# Shaping a minibinder against a lactoylglutathione lyase family enzyme

The surface covered by the binder ran from a loop rich in aspartates, across several strands and their neighbouring loops, to a short helix. It belonged to a catechol 2,3-dioxygenase-like lactoylglutathione lyase family enzyme from Actinomycetes.

Target sequence: MSDPIFQPRGISHVRLTVTDIRRSKAFYQQLFGMPPGSDFSDQIDDPTIHDDPQRTYGGCSFTFGGQTMGLRPVAPRGDRFDPDRVGLDHLSFVVDTVDELHEAARRLSEAGIEHGDVTPIPAFGLVILSVQDPDDINLELAARAPADER

The starting design was a three-helix minibinder of 87 residues: GTMNAEEFERRMAALEALARRYREAFRAGELSVEEALRLAEDLHRRFERAVRALLAGGPMSDADHARAYNALGRIETFYIEVRKRAR

Predicted starting complex, target first:
């Protein structure tokens, strides 16, 4: 095997481009149960912010599990995610247990957030739960399947 | 009753393609929410029947699981998007 360019240890961060920072922030705050760690969204109406990368153009970010997910509000108004265009197909979050997925599904329903069913995928040893963000970005929660459910 | 792997592959590809086409039509305003829900439910039923027919001949291979996962992903993408707009 040839030498790799580097030794991957994980994904340092992901940045999602969104159409409406207030809407997306509210969604992800609810989804993760935490406020953003870095947050310039209350300045979104400042006309200087759309040219200011240091303030992430009015974005915000969430940190969990040693990783960061950022929201970057630079998408054109009316744009929507399409998994069949070059870019992202979906983003999957690690969840510890299948019971936690069932709890998440219950809480999504209570919050009025549409979602798929908790679904075993035996070939990958996973159980998954599909959900979309306000721009239709495909999100997935995934837990390892217990041995007796494979 | 049973289904071989070649036919399963064709059915999964067809369901995936239909889900994409229905989603495009829905976004273009060519389908009502009610019509789109009916089509998404039909895709789910056809998916389930194909998986059941394949399983009747034995356990699914890893390749067939991957095909099923991909098809289900597009069906779910369409279904969730439609339900979001039905609210």
């Amino acid at each position: 095997m040839s030498d790799p360019i580097f030794q991957p240890r994980g994904i340092s961060h992901v940045r999602l481009t969104v159409t409406d920072i207030r809407r997306s922030k509210a969604f992800y705050q609810q989804l993760f149960g935490m406020p953003p760690g870095s947050d310039f969204s209350d300045q979104i109406d400042d006309p200087t912010i759309h040219d200011d990368p240091q303030r992430t153009y009015g974005g915000c970010s969430f940190t969990f599990g040693g990783q960061t997910m950022g929201l970057r509000p630079v998408a054109p108004r009316g744009d929507r995610f399409d998994p069949d265009r070059v870019g992202l197909d979906h983003l999957s979050f690690v969840v510890d247990t299948v019971d936690e997925l069932h709890e998440a599904a219950r809480r999504l329903s209570e919050a009025g957030i549409e979602h798929g069913d908790v679904t075993p995928i035996p070939a990958f040893g996973l159980v998954i739960l599909s959900v979309q963000d306000p721009d239709d970005i495909n999100l997935e929660l995934a837990a390892r399947a217990p041995a007796d459910e494979r | 009753g049973t289904m071989n792997a070649e036919e399963f592959e064709r059915r999964m590809a067809a369901l995936e393609a239909l889900a994409r086409r229905y989603r495009e039509a829905f976004r273009a305003g060519e389908l009502s929410v009610e019509e789109a829900l009916r089509l998404a439910e039909d895709l789910h039923r056809r998916f389930e029947r194909a998986v059941r027919a394949l399983l009747a001949g034995g356990p699914m291979s890893d390749a067939d699981h991957a095909r099923a996962y991909n098809a289900l992903g597009r069906i779910e993408t369409f279904y969730i998007e439609v339900r979001k707009r039905a609210r």

All structures and binding changes described here were computed, not measured. Each variant was made from the best design so far, called the parent, and compared with it. Every swap is on the binder.

## The acidic loop and the central strands

Carrying R20M, the binder was predicted to bind more weakly than the parent. R20, on helix 1, had rested against D84 in the target's acidic loop. The methionine variant could not be placed reliably on the target, so its contacts were unknown. Methionine is long but uncharged, which suggested that a positive charge mattered here.

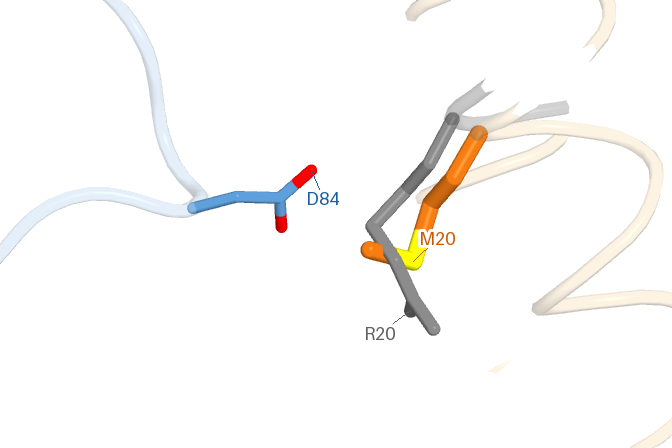
R20M beside target D84, with the old side chain in gray, the new one in orange and the target in blue. Here and below, any dashes link polar atoms that lie close in one sampled model; the text goes by what most predictions agree on, which may be fewer bonds.

Introducing H65M/K84Q brought a decline in modelled binding. On helix 3, H65 had lain against target P122 and A123, while K84 had formed a salt bridge with target D136 and hydrogen bonds to Q132 and the D133 backbone. The variant's position was uncertain. Losing the lysine's charge was a plausible cause, but the effects of the swaps could not be separated.

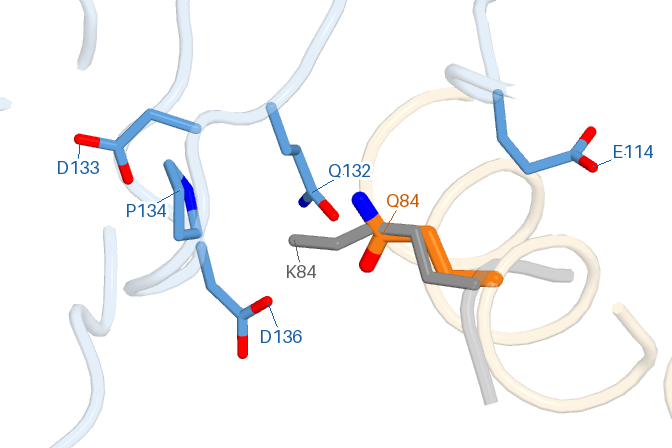
K84Q with target E114, Q132, D133, P134 and D136.

R74L registered as a possible loss of predicted affinity. From helix 3, R74 had packed against target P83 and made salt bridges with D84 and D89. No dependable complex emerged with leucine, which cannot pair with a carboxylate and probably left those aspartates without their partner.

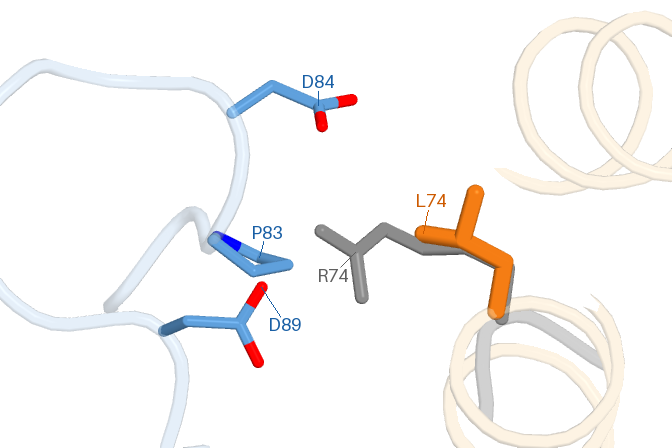
R74L with target P83, D84 and D89.

I80A rendered the binder less potent in the prediction. I80, on helix 3, had nestled among target E114, H115, S130 and Q132, where a loop meets a strand. Even polar residues offer carbon surfaces for packing, and alanine was probably too short to reach them, although the variant's fit was too uncertain to confirm this.

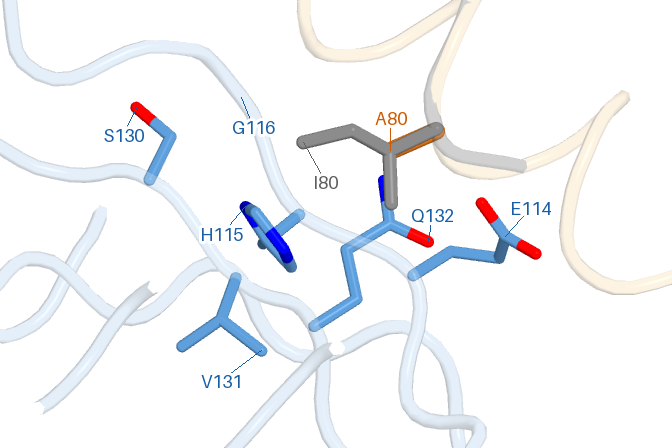
I80A, laid onto the parent's pose, among target E114, H115, S130 and Q132.

R20N/E76H counted as a setback for computed binding. It removed the arginine beside target D84 and replaced a helix 3 glutamate that had only grazed target G116 and D117. No trustworthy arrangement was found. The result agreed with R20M, but the histidine may also have contributed.

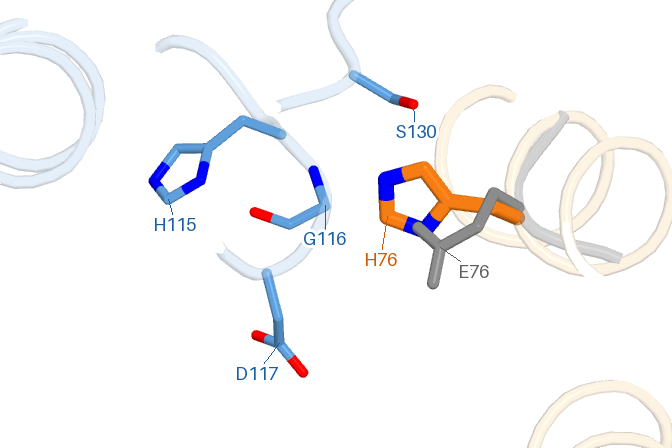
E76H, laid onto the parent's pose, near target H115, G116, D117 and S130.

With R27G, the design was expected to be a weaker binder than the parent. R27, on helix 1, had lain along target R80 despite their like charges, hydrogen-bonded to the F81 backbone and paired with D136. Glycine offers no side chain for these contacts and tends to loosen helices, and either effect might explain why the variant found no clear placement. The starting design remained the parent.

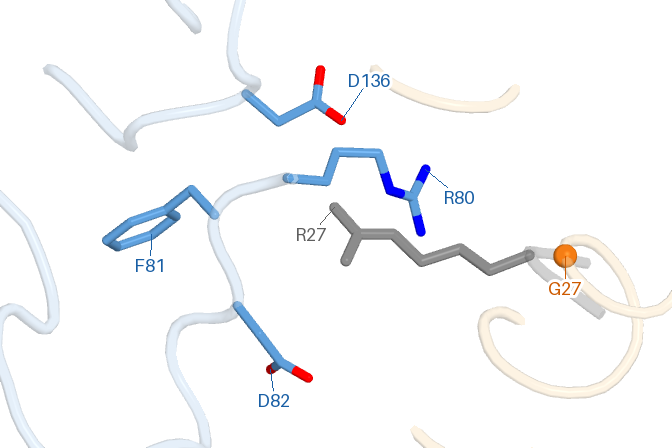
R27G with target R80, F81, D82 and D136.

## The edges of the site

Introducing E24Y/A66R gave an improvement in predicted binding. Neither original residue had kept steady contact with the target. Y24, on helix 1, now packed against target D82 and hydrogen-bonded to it, while R66, on helix 3, lay against target F124. Elsewhere, binder R23 gained packing with target P83, and binder R87 a salt bridge with target E114. Both swaps extended the interface, so neither could take sole credit. The variant became the parent.

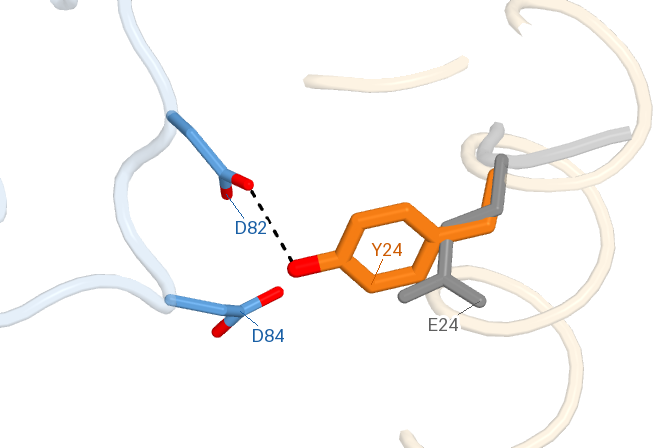
E24Y with target D82 and D84.

R20E was flagged for a large loss of predicted affinity. In the new parent, R20 both touched target D84 and formed a salt bridge with it. Glutamate presumably turned that attraction into repulsion, and no convincing complex was obtained. The drop exceeded that of R20M, as charge reversal would suggest, though the parents differed.

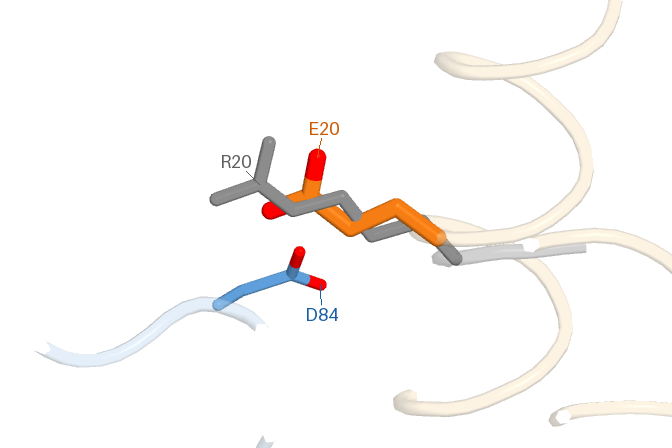
R20E beside target D84.

R87P left the binder about as potent in the prediction as before. The terminal R87 had touched target G112 and formed a salt bridge with E114, whereas proline made no lasting contact. An exposed ion pair at a mobile chain end often contributes little, which may have been the case here. The parent was kept.

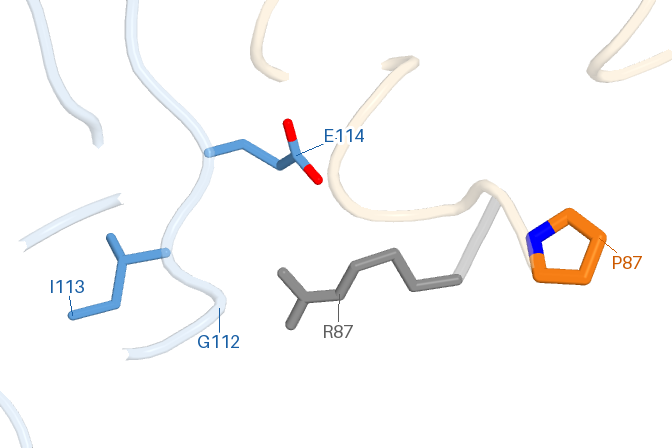
R87P with target G112, I113 and E114.

D62T/R87A was judged roughly neutral for computed binding. At position 62, on helix 3, aspartate and threonine alike merely brushed target A123. A87 gave up the arginine's contacts with target G112 and E114, again suggesting that they were dispensable. Neither swap was carried forward.

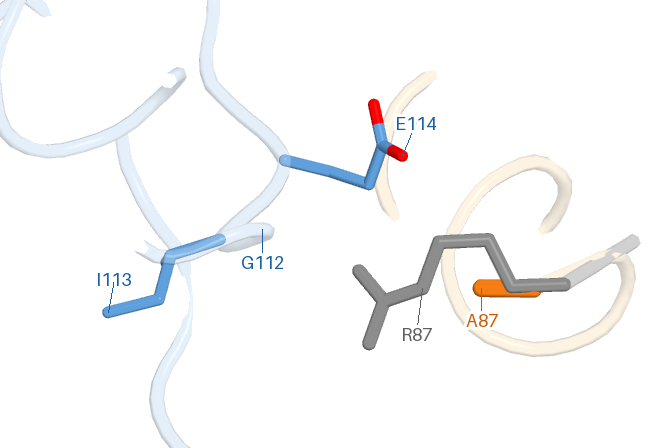
R87A with target G112, I113 and E114.

## The short helix and its neighbouring strands

Carrying H65S, the binder was predicted to bind more strongly than the parent. Histidine had leaned on P122 and A123 in the target's short helix. Serine still packed against A123 and added a hydrogen bond to its backbone. A small hydroxyl side chain seemed well suited to this close approach to the main chain, and the variant became the parent.

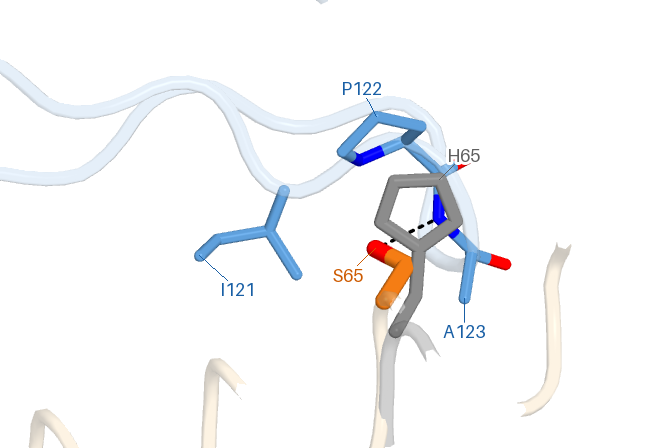
H65S with target I121, P122 and A123.

Introducing Y69L led to a decline in modelled binding. Y69, on helix 3, had set its ring against target I121, F124 and I128 and hydrogen-bonded to E140. Leucine reached only I121 and F124. Binder S65 and E76 also lost hydrogen bonds to the target backbone, and binder T77 lost contact with target P83, suggesting that the tyrosine helped to seat the whole helix.

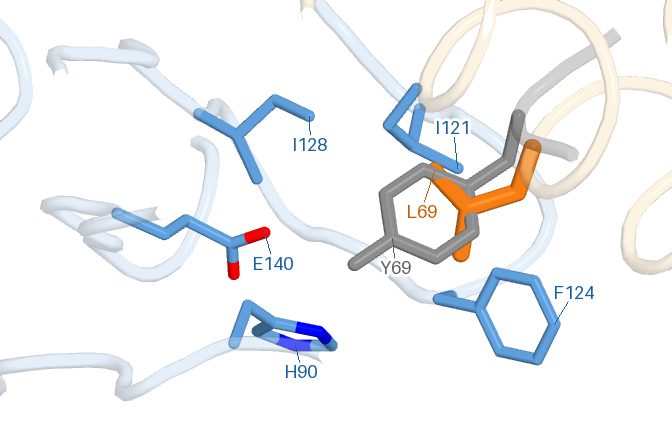
Y69L among target H90, I121, F124, I128 and E140.

E76R registered as a possible loss of computed affinity. In this parent, E76 hydrogen-bonded to target S130 and the D117 backbone. Arginine kept a bond to that backbone and packed against D117, but exchanged S130 for target T119. Meanwhile, binder L72 lost its packing with T119, and binder R20 its salt bridge with target D84. The longer side chain may have disturbed more than it added.

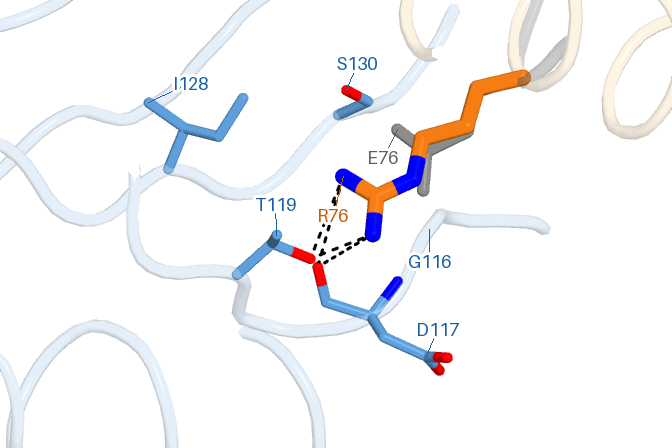
E76R with target G116, D117, T119, I128 and S130.

Y69M rendered the binder less potent in the model. Like leucine, methionine touched target I121 and F124 but missed I128 and E140, and binder S65 and E76 again lost their bonds to the target backbone. Hydrophobicity alone appeared insufficient, although these variants did not separate the value of the ring from that of its hydroxyl.

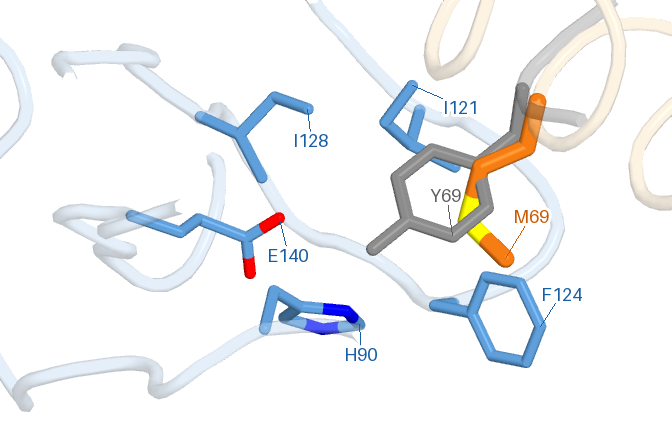
Y69M among target H90, I121, F124, I128 and E140.

## The charged loops and the strands between them

E48K counted as a gain for predicted binding. E48, on helix 2, had placed a negative charge near target D117, and lysine replaced that likely repulsion with a salt bridge. Binder E76 gained packing with target G116, though it also came near the like charge of D117, and binder I80 reached target V131. Better charge pairing seemed to let this region settle closer. The variant became the parent.

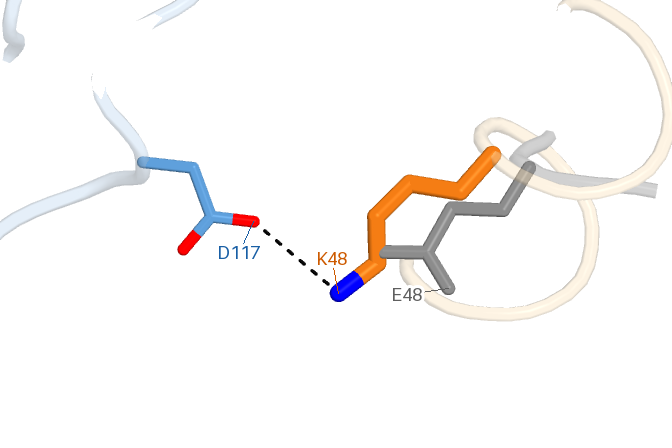
E48K beside target D117.

With R27K/D62Y, the binder was expected to be weaker than the parent. K27 preserved the charge but none of the arginine's steady contacts with target R80, F81 and D136. Y62 lay against target F124, whereas D62 had by now packed against A123. Nearby contacts were rearranged, and on helix 1, R23 and Y24 lost packing against the target's acidic loop. Together with R27G, this hinted that arginine's reach and hydrogen bonding mattered, but the tyrosine could have shared the blame.

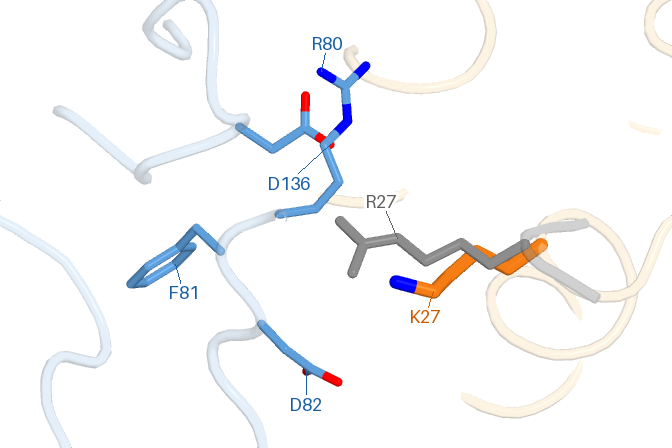
R27K with target R80, F81, D82 and D136.

Introducing R74N produced a decline in computed binding. R74 had hydrogen-bonded to the target's P83 backbone and paired with D84 and D89, while asparagine held no consistent contact. Binder Y24 picked up target D84 as binder R20 lost its packing there, but this apparently did not compensate. As with leucine, the likely shortfall was in length and positive charge.

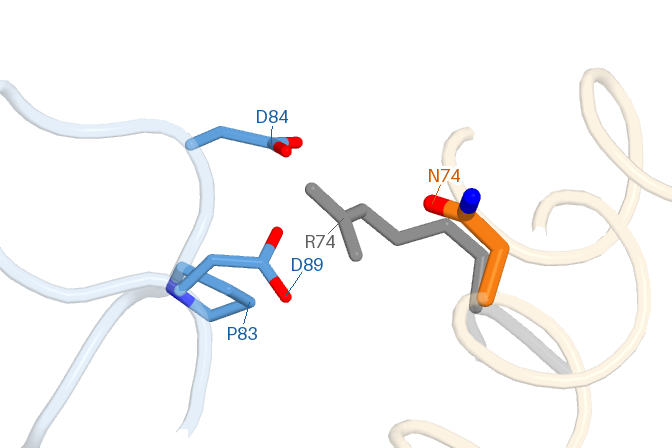
R74N with target P83, D84 and D89.

T77G/I80L was flagged as a possible loss of predicted affinity. On helix 3, G77 retained the backbone hydrogen bond to target Q132 but lost threonine's bond to N138 and its packing against P83. L80 touched the same target residues as isoleucine, and binder E81 gained a backbone hydrogen bond to target Q132. The contacts pointed toward the glycine, although leucine's different shape could not be excluded. The parent was retained.

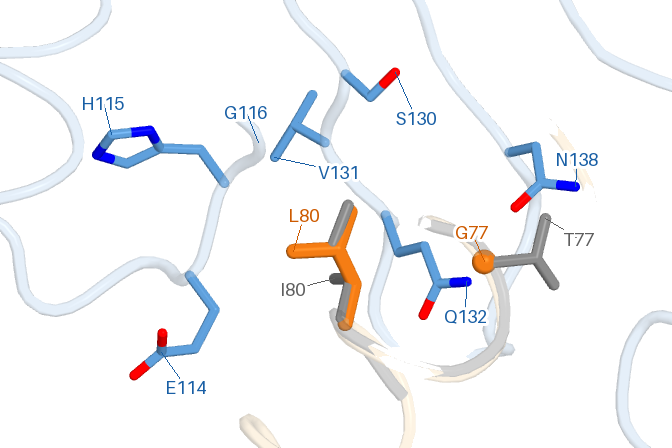
T77G/I80L with target E114, H115, S130, V131, Q132 and N138.

## The interface as a whole

The best design carried E24Y/E48K/H65S/A66R. It ranked far above the start in predicted binding, with a confidently modelled interface.

Final sequence: GTMNAEEFERRMAALEALARRYRYAFRAGELSVEEALRLAEDLHRRFKRAVRALLAGGPMSDADSRRAYNALGRIETFYIEVRKRAR

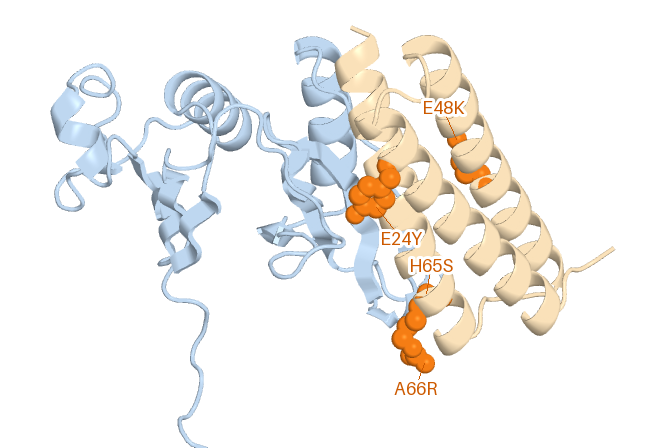
The final complex, with the target in pale blue, the binder in pale orange and side chains that differ from the start as orange spheres.

The predictions favored long, positive side chains opposite the target's aspartates: binder R20 at D84, R74 at D84 and D89, K48 at D117, and R27 at D136. Binder K84 also paired with D136, though it was changed only alongside another residue. Positive charge did not help everywhere, since glutamate outperformed arginine at binder position 76.

Along helix 3, they favored a small hydrogen-bonding serine at 65, a tyrosine at 69 spanning the target's hydrophobic patch and E140, and a bulky isoleucine at 80. Binder T77 and the Y24/R66 combination were supported only by paired swaps, while the terminal position 87 tolerated change.

The predictions argued against acidic residues at binder positions 20 and 48, uncharged replacements for the arginines at 20, 27 and 74, leucine or methionine at 69, and a small side chain at 80. The preferred binder held a closely fitted helix across the target's strands, with basic residues reaching out to the acidic loops on either side.